Scientist: The target is a peptidyl-prolyl cis-trans isomerase from Flavobacterium: METNKADEVKYKQVEEENVSRFAKLKAESLKLPSGLMMKLMTKGSGKKPISGSNVFVHYAGFLENGKLFDSSIEEISRKFGKFDQNRADAHQYTPLPCVAGNYQFIPGFNEGVSKMNFGDKAILFIPSNLAYGEAGAGNAIPPNANIIFEVELLEKM

The starting minibinder is: DDDDERIKIAFIIFSLINAIIEYYEKNKVKKKKDREKIKKILEILAYLLSKLFGGKTASAALFMYKVKRIIEELSKPDD

This is the structural model for those sequences.
Amino acid sequence: METNKADEVKYKQVEEENVSRFAKLKAESLKLPSGLMMKLMTKGSGKKPISGSNVFVHYAGFLENGKLFDSSIEEISRKFGKFDQNRADAHQYTPLPCVAGNYQFIPGFNEGVSKMNFGDKAILFIPSNLAYGEAGAGNAIPPNANIIFEVELLEKM
Amino acid sequence: DDDDERIKIAFIIFSLINAIIEYYEKNKVKKKKDREKIKKILEILAYLLSKLFGGKTASAALFMYKVKRIIEELSKPDD
Repeated sequence: METNKADEVKYKQVEEENVSRFAKLKAESLKLPSGLMMKLMTKGSGKKPISGSNVFVHYAGFLENGKLFDSSIEEISRKFGKFDQNRADAHQYTPLPCVAGNYQFIPGFNEGVSKMNFGDKAILFIPSNLAYGEAGAGNAIPPNANIIFEVELLEKM
Repeated sequence: DDDDERIKIAFIIFSLINAIIEYYEKNKVKKKKDREKIKKILEILAYLLSKLFGGKTASAALFMYKVKRIIEELSKPDD
């Protein structure tokens, strides 16, 4: 990803805006018994996925410092300086297909999505013990990181 | 259409990964030879999935947590 001084200032601004935005949304979120905190941002149709059915999830993942580590959404990836030309050329900025009730993701993401209906958009505040723990995830997620996922549950791509 | 094929392939790979994880957990696989086979198969499947969804982000390291955890367990030196 190519970066210059003007781009660095732009990305720092949106990251700082995210820090403030996440603090506010976290304060408005429901804390579940697991420690996951979540807030419904957009209410969809109310239709609940059937266990075992094919579903699709758009996501944007952030660190607490407002930095994006990954998104299925091209516009968000561009906004935060994580745009990948190869991914775009391959038409891979698309929702992630998955099976309802059989999510192989981090525990906090699984729990959050399991509570969503089709068309819902939610923000998930995932403590590190429900995320990647002490190990983290390569260079993207440091050890003991709490992470934020913005997610949209879709019935079709 | 290319998107339909990519989606079909992705669900096949998810089904295979789920079947292998279920086998691993149900059968308490202990033999070094069998553990290495399971690790290799999961690595190949995770790699193929990452190629369908773009680089690092669809990898077992970010979304396929259960696969990542099992690969790490299988990669630890024994005894």

Colleague: The structures are computed, not measured, so every effect on binding is a prediction.

Scientist: What does L62Q+F63Q+Y65E do to the binder?

Colleague: Predicted binding is far weaker, and no reliable bound structure emerges. In the starting design, F63 rests against the target's L96 and F105, Y65 against its F105, I106 and P107, and L62's backbone hydrogen-bonds to its Y132. Polar replacements probably suit this greasy surface poorly. The start remains the parent, the design to beat.

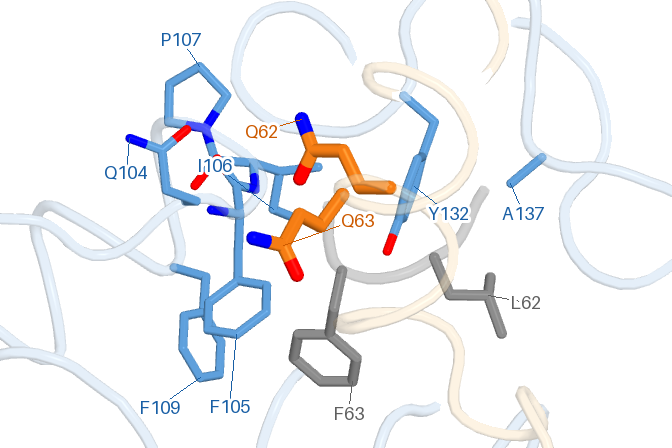
L62Q and F63Q near target F105, I106 and Y132, with old side chains gray, new ones orange and target residues blue. Throughout, dashed lines are the polar contacts of just the one model drawn; the text follows the consensus of the predictions, so the two can differ.

Scientist: And F14M+S15K, on the first helix?

Colleague: This gives stronger predicted binding and becomes the parent. Flexible M14 keeps phenylalanine's contact with target P97 and adds C98. Where serine made no lasting contact, the longer K15 hydrogen-bonds to target N54 and lies against V99. Either substitution could be responsible.

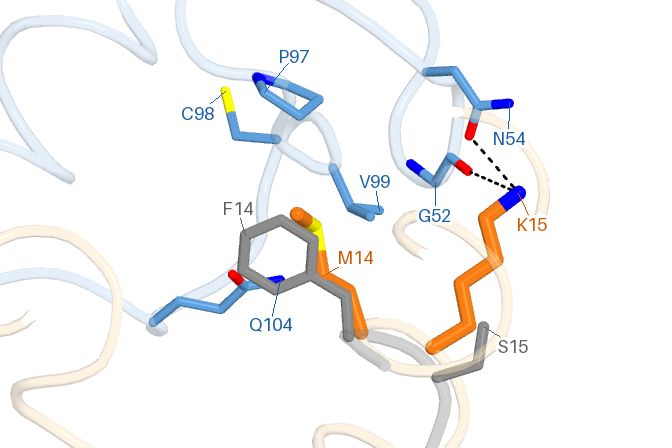
F14M and S15K beside target N54, P97, C98 and V99.

Scientist: What about G55E+T57K+A58E?

Colleague: Predicted binding strengthens, so all three carry forward. A58 touched only the target's D70, while E58 also reaches F69 and A140. Binder K56 gains a salt bridge to D70. Positions 55 and 57 make no consistent contact before or after, which points to E58 without isolating it.

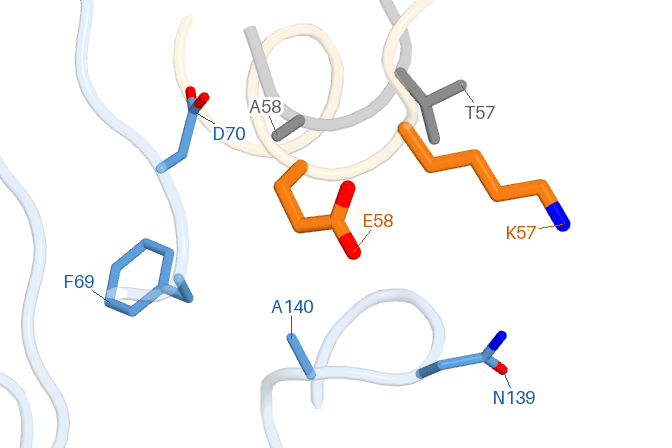
A58E and T57K near target F69, D70, N139 and A140.

Scientist: How does G54P+A61Q+K66R compare?

Colleague: Predicted binding is about the same, and the parent stays. Glycine grazed target Q92, whereas P54 sits against both Q92 and R87. Q61 trades target Y132 for A137, and R66 keeps lysine's packing and backbone hydrogen bond with Q104. Binder E58 loses F69, so gains and losses may cancel.

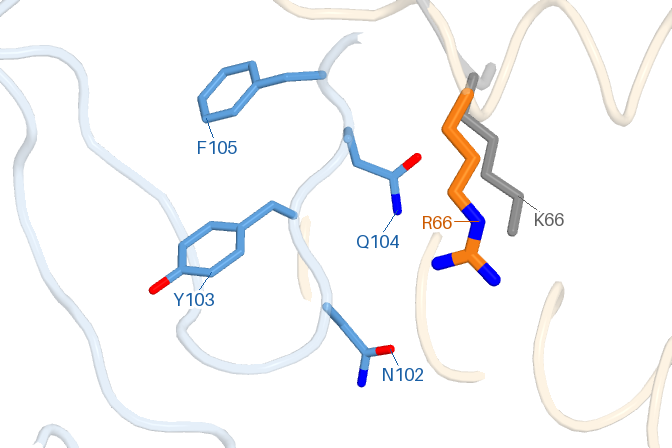
K66R beside target Y103, Q104 and F105.

Scientist: What happens with K51R+K66E?

Colleague: Weaker predicted binding, so neither is kept. R51 loses lysine's faint touch on target Q92. E66 still holds target Q104 and adds Y103, but the binder's K56 loses its salt bridge and N18 stops packing against Q104. The local contacts offer no clear explanation.

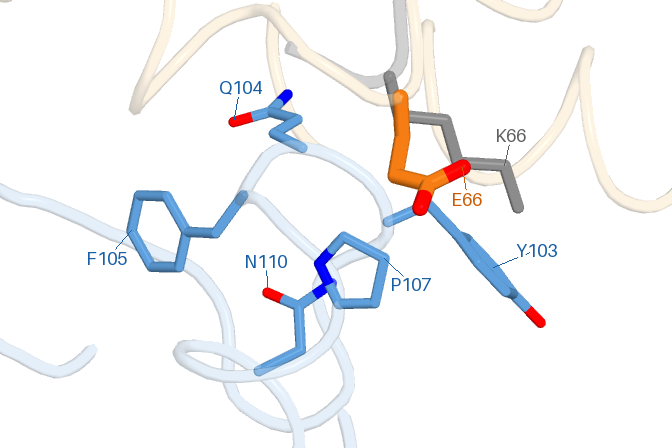
K66E near target Y103, Q104 and F105.

Scientist: And N18S+S59A+F63H?

Colleague: The prediction is weaker binding than the parent's. The shorter S18 keeps a hydrogen bond to target Q104 but loses the one to N102's backbone. A59 lacks the hydroxyl that bonded to target D70 and R87, and H63 retains L96 but not F105. Any of these losses could contribute.

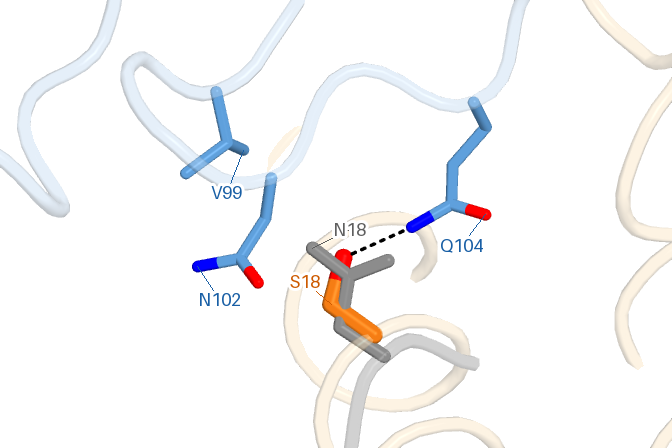
N18S beside target V99, N102 and Q104.

Scientist: What comes of M14G+E58W+S59K?

Colleague: Predicted binding weakens. Glycine gives up methionine's packing on target P97 and C98, and may destabilize the helix. W58 keeps target F69 and D70 but loses A140. K59 replaces serine's hydrogen bonds with a positive charge near target R87, without pairing with D70.

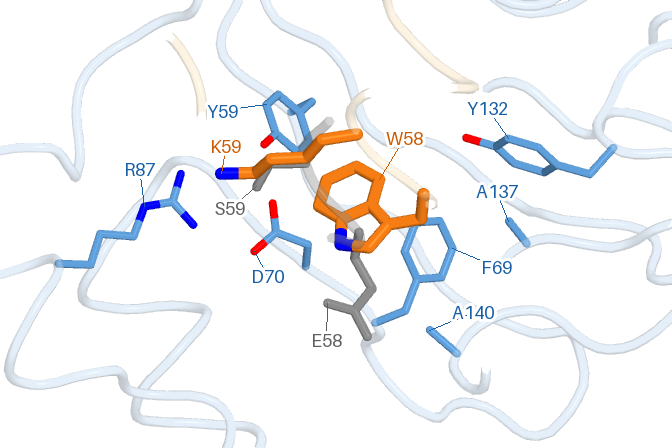
E58W and S59K near target F69, D70, R87 and A140.

Scientist: How does R6L+Y65M+K66M fare?

Colleague: It is predicted to bind more weakly, and the binder shifts position. Y65's broad ring covered the target's F105, I106, P107 and Y132, while M65 meets only A137. M66 moves onto F105 and I106, abandoning the backbone bond to Q104. L6 loses arginine's marginal contact with target H91 and T94. Being hydrophobic may not be enough to replace the tyrosine.

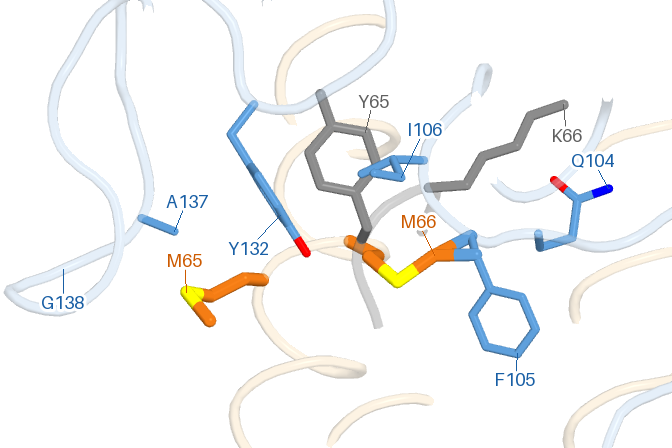
Y65M and K66M near target Q104, F105, I106 and A137, with the old binder laid onto the new pose.

Scientist: What about F11W+F63L?

Colleague: The parent stays, as predicted binding is weaker. F11 nestled among the target's N54, F56, P97 and C98, but tryptophan reaches only N54, suggesting that the larger ring fits poorly. L63 keeps target L96 and loses F105.

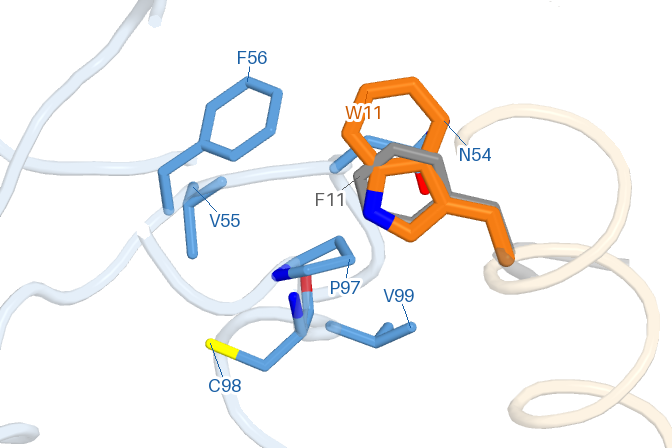
F11W beside target N54, F56, P97 and C98.

Scientist: And S59R+F63M?

Colleague: Predicted binding is stronger, making this the new parent. Replacing serine's hydrogen bonds, R59 lies against target D70 and R87 and forms a salt bridge with D70, while binder K56 loses its own. Arginine's flat end can stack against another arginine, which may offset the repulsion from R87. M63 keeps only target L96, as histidine and leucine did, so R59 is the likelier contributor. Binder E58 also gains target I141.

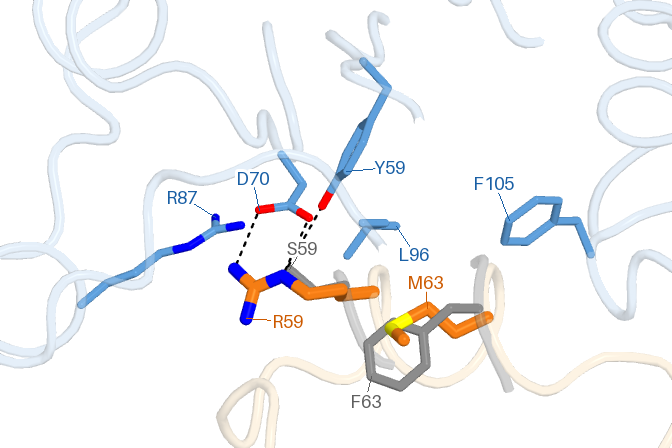
S59R and F63M near target D70, R87, L96 and F105.

Scientist: What does K56S+K66F do?

Colleague: It leaves predicted binding essentially unchanged and is not adopted. S56 exchanges lysine's hydrogen bond to the target's F69 backbone for one to D70, and touches R87. F66 still leans on target Q104, without the backbone bond. Neither lysine seems indispensable.

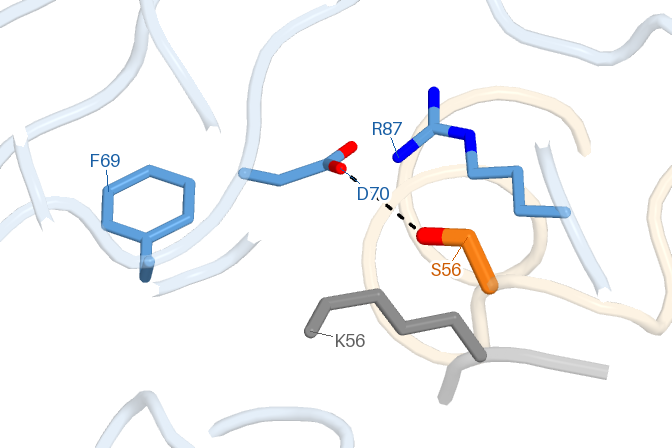
K56S beside target F69, D70 and R87.

Scientist: How about I21R+G54N+L62M?

Colleague: Binding is predicted to be weaker, despite added hydrogen bonds from R21 to target N102 and from N54's backbone to target Q92. The residues they replace made only glancing contacts. However, L62 filled a pocket of target Y59, F105, I106, F109 and F149, and M62 loses Y59 and I106 while gaining Y132. Leucine's branched shape may fit better.

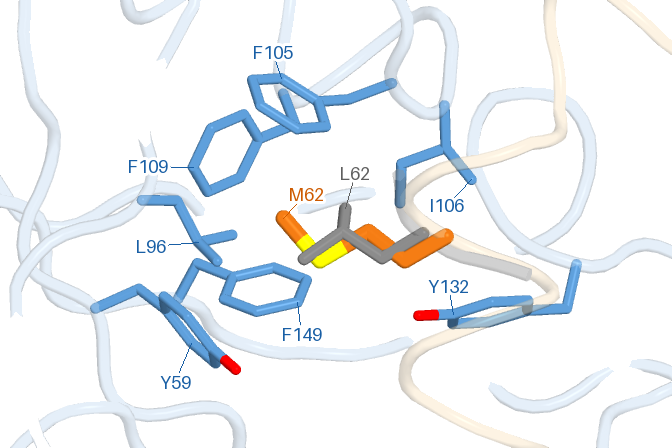
L62M among target Y59, F105, I106, F109, Y132 and F149.

Scientist: And E5K+I7A+E58G?

Colleague: Predicted binding falls. Position 5 stays clear of the target, but A7 keeps only F56 of the target's F56, P97 and M157 patch. G58 forfeits glutamate's packing on target F69, A140 and I141, and its hydrogen bonds to the backbone of N139 and A140. Both truncations plausibly hurt.

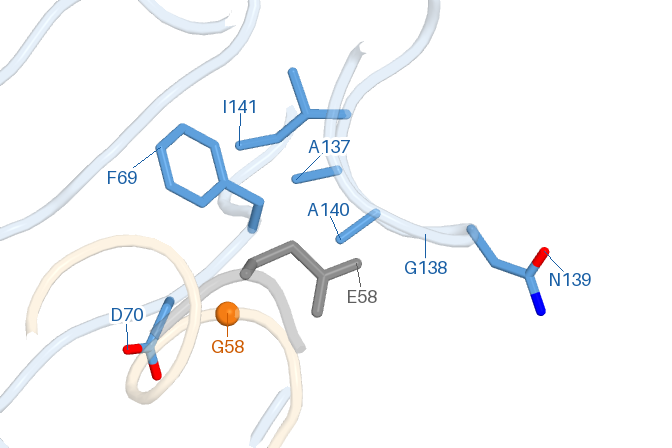
E58G near target F69, N139, A140 and I141.

Scientist: What is the result of F53Y+E58P?

Colleague: Far weaker predicted binding, with no dependable placement of the binder. The parent's F53 lies against target L96 and P97, where an added hydroxyl could be unwelcome. Proline cannot make E58's side-chain hydrogen bonds and may distort the third helix. Both explanations are tentative.

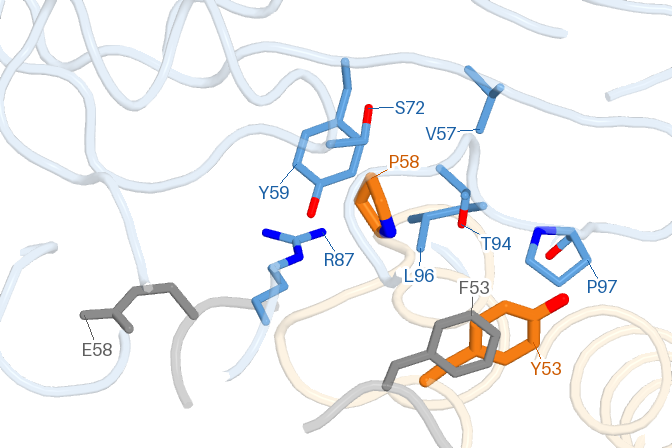
E58P and F53Y with target R87, L96 and P97, the variant laid onto the earlier design's pose.

Scientist: And F11I+R59Y+M63G?

Colleague: Predicted binding is much weaker. Like tryptophan, I11 retains only target N54 of phenylalanine's partners. Uncharged Y59 loses the salt bridge to target D70, and G63 merely brushes target L96, where methionine packed. Several anchors loosen together, which probably explains the large drop.

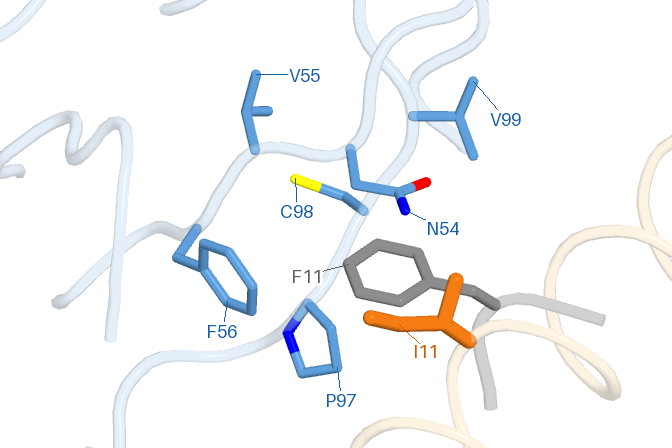
F11I beside target N54, F56, P97 and C98.

Scientist: What about R6L+M64S?

Colleague: There is no real change in predicted binding, so the parent stands. L6 gives up arginine's hydrogen bond to target T94, and position 64 only skims target Q104 either way. That suggests the earlier R6L+Y65M+K66M round suffered mainly at positions 65 and 66.

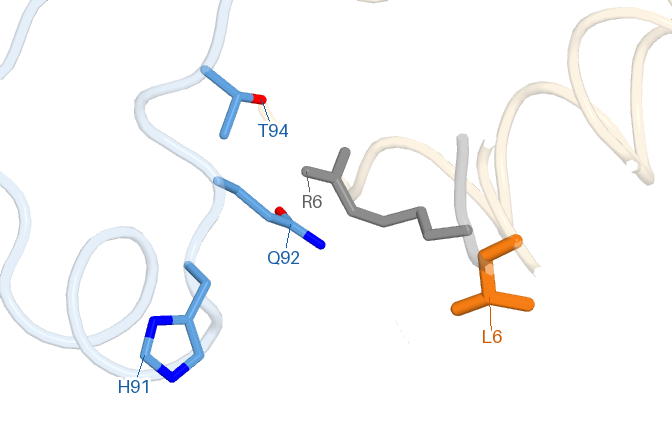
R6L near target H91, Q92 and T94.

Scientist: How does A10T+R59E+L62F turn out?

Colleague: It comes out weaker in predicted binding. T10 sits more closely against target P97 than alanine did. E59 reverses the charge arrangement, pairing with target R87 but facing negative D70. F62 stays in leucine's pocket but loses target I106. The reversal, the bulkier ring or both may be responsible.

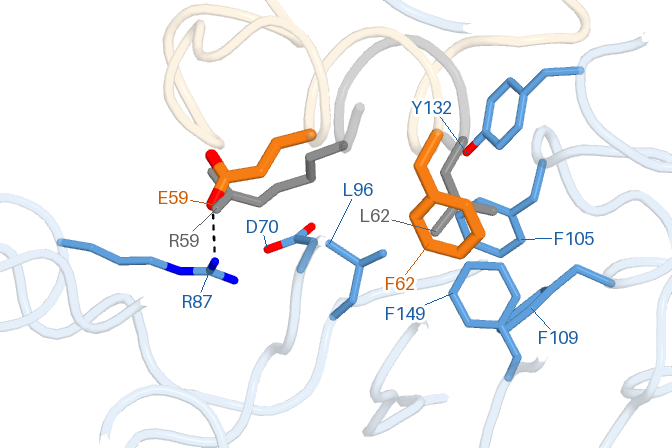
L62F and R59E near target D70, R87, F105, F109 and F149.

Scientist: And D3P+G54P+M64L?

Colleague: Predicted binding is stronger, and these carry forward. P54 settles against target Q92, which glycine hardly reached, and may stiffen the binder's loop. P3 loses a faint contact with target H91, and L64 remains marginal at Q104. Binder L62 gains a backbone hydrogen bond to target Y132 but loses Y59. G54P also appeared in a neutral round, so its share is uncertain.

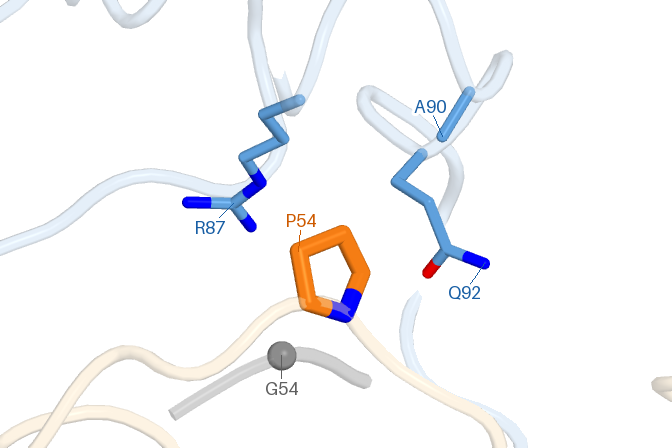
G54P beside target R87, A90 and Q92.

Scientist: Which design is best overall?

Colleague: That last one, with far stronger predicted binding than the start and a confidently modeled interface. It carries D3P+F14M+S15K+G54P+G55E+T57K+A58E+S59R+F63M+M64L: DDPDERIKIAFIIMKLINAIIEYYEKNKVKKKKDREKIKKILEILAYLLSKLFPEKKERAALMLYKVKRIIEELSKPDD

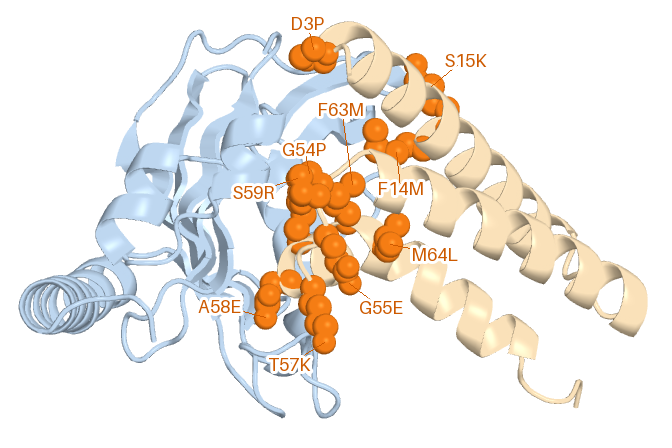
The final complex, with the target pale blue, the binder pale orange and side chains that differ from the start as orange spheres.

Scientist: So what does this target want from a binder?

Colleague: The predictions favor well-fitted hydrophobic side chains on two surfaces. Around the target's F56, P97 and C98, they favor the binder's I7, F11 and M14, with F53 also against P97. Around target L96, F105, I106 and F109, they favor branched L62 in the pocket, aromatic Y65 beside it and methionine or phenylalanine at 63.

At the edges, they favor polar side chains with enough reach: binder K15 to target N54, N18 to N102 and Q104, and E58 to the backbone of N139 and A140. Proline suits the binder's loop at 54. Arginine is favored at 59, although its salt bridge to target D70 does not persist in the final model. Binder positions 6 and 64 look tolerant.

The predictions argue against making 62, 63 and 65 polar, reshaping F11 or L62, and putting glycine at packing positions or proline at 58. Since the substitutions came in groups, these preferences for individual positions remain inferences.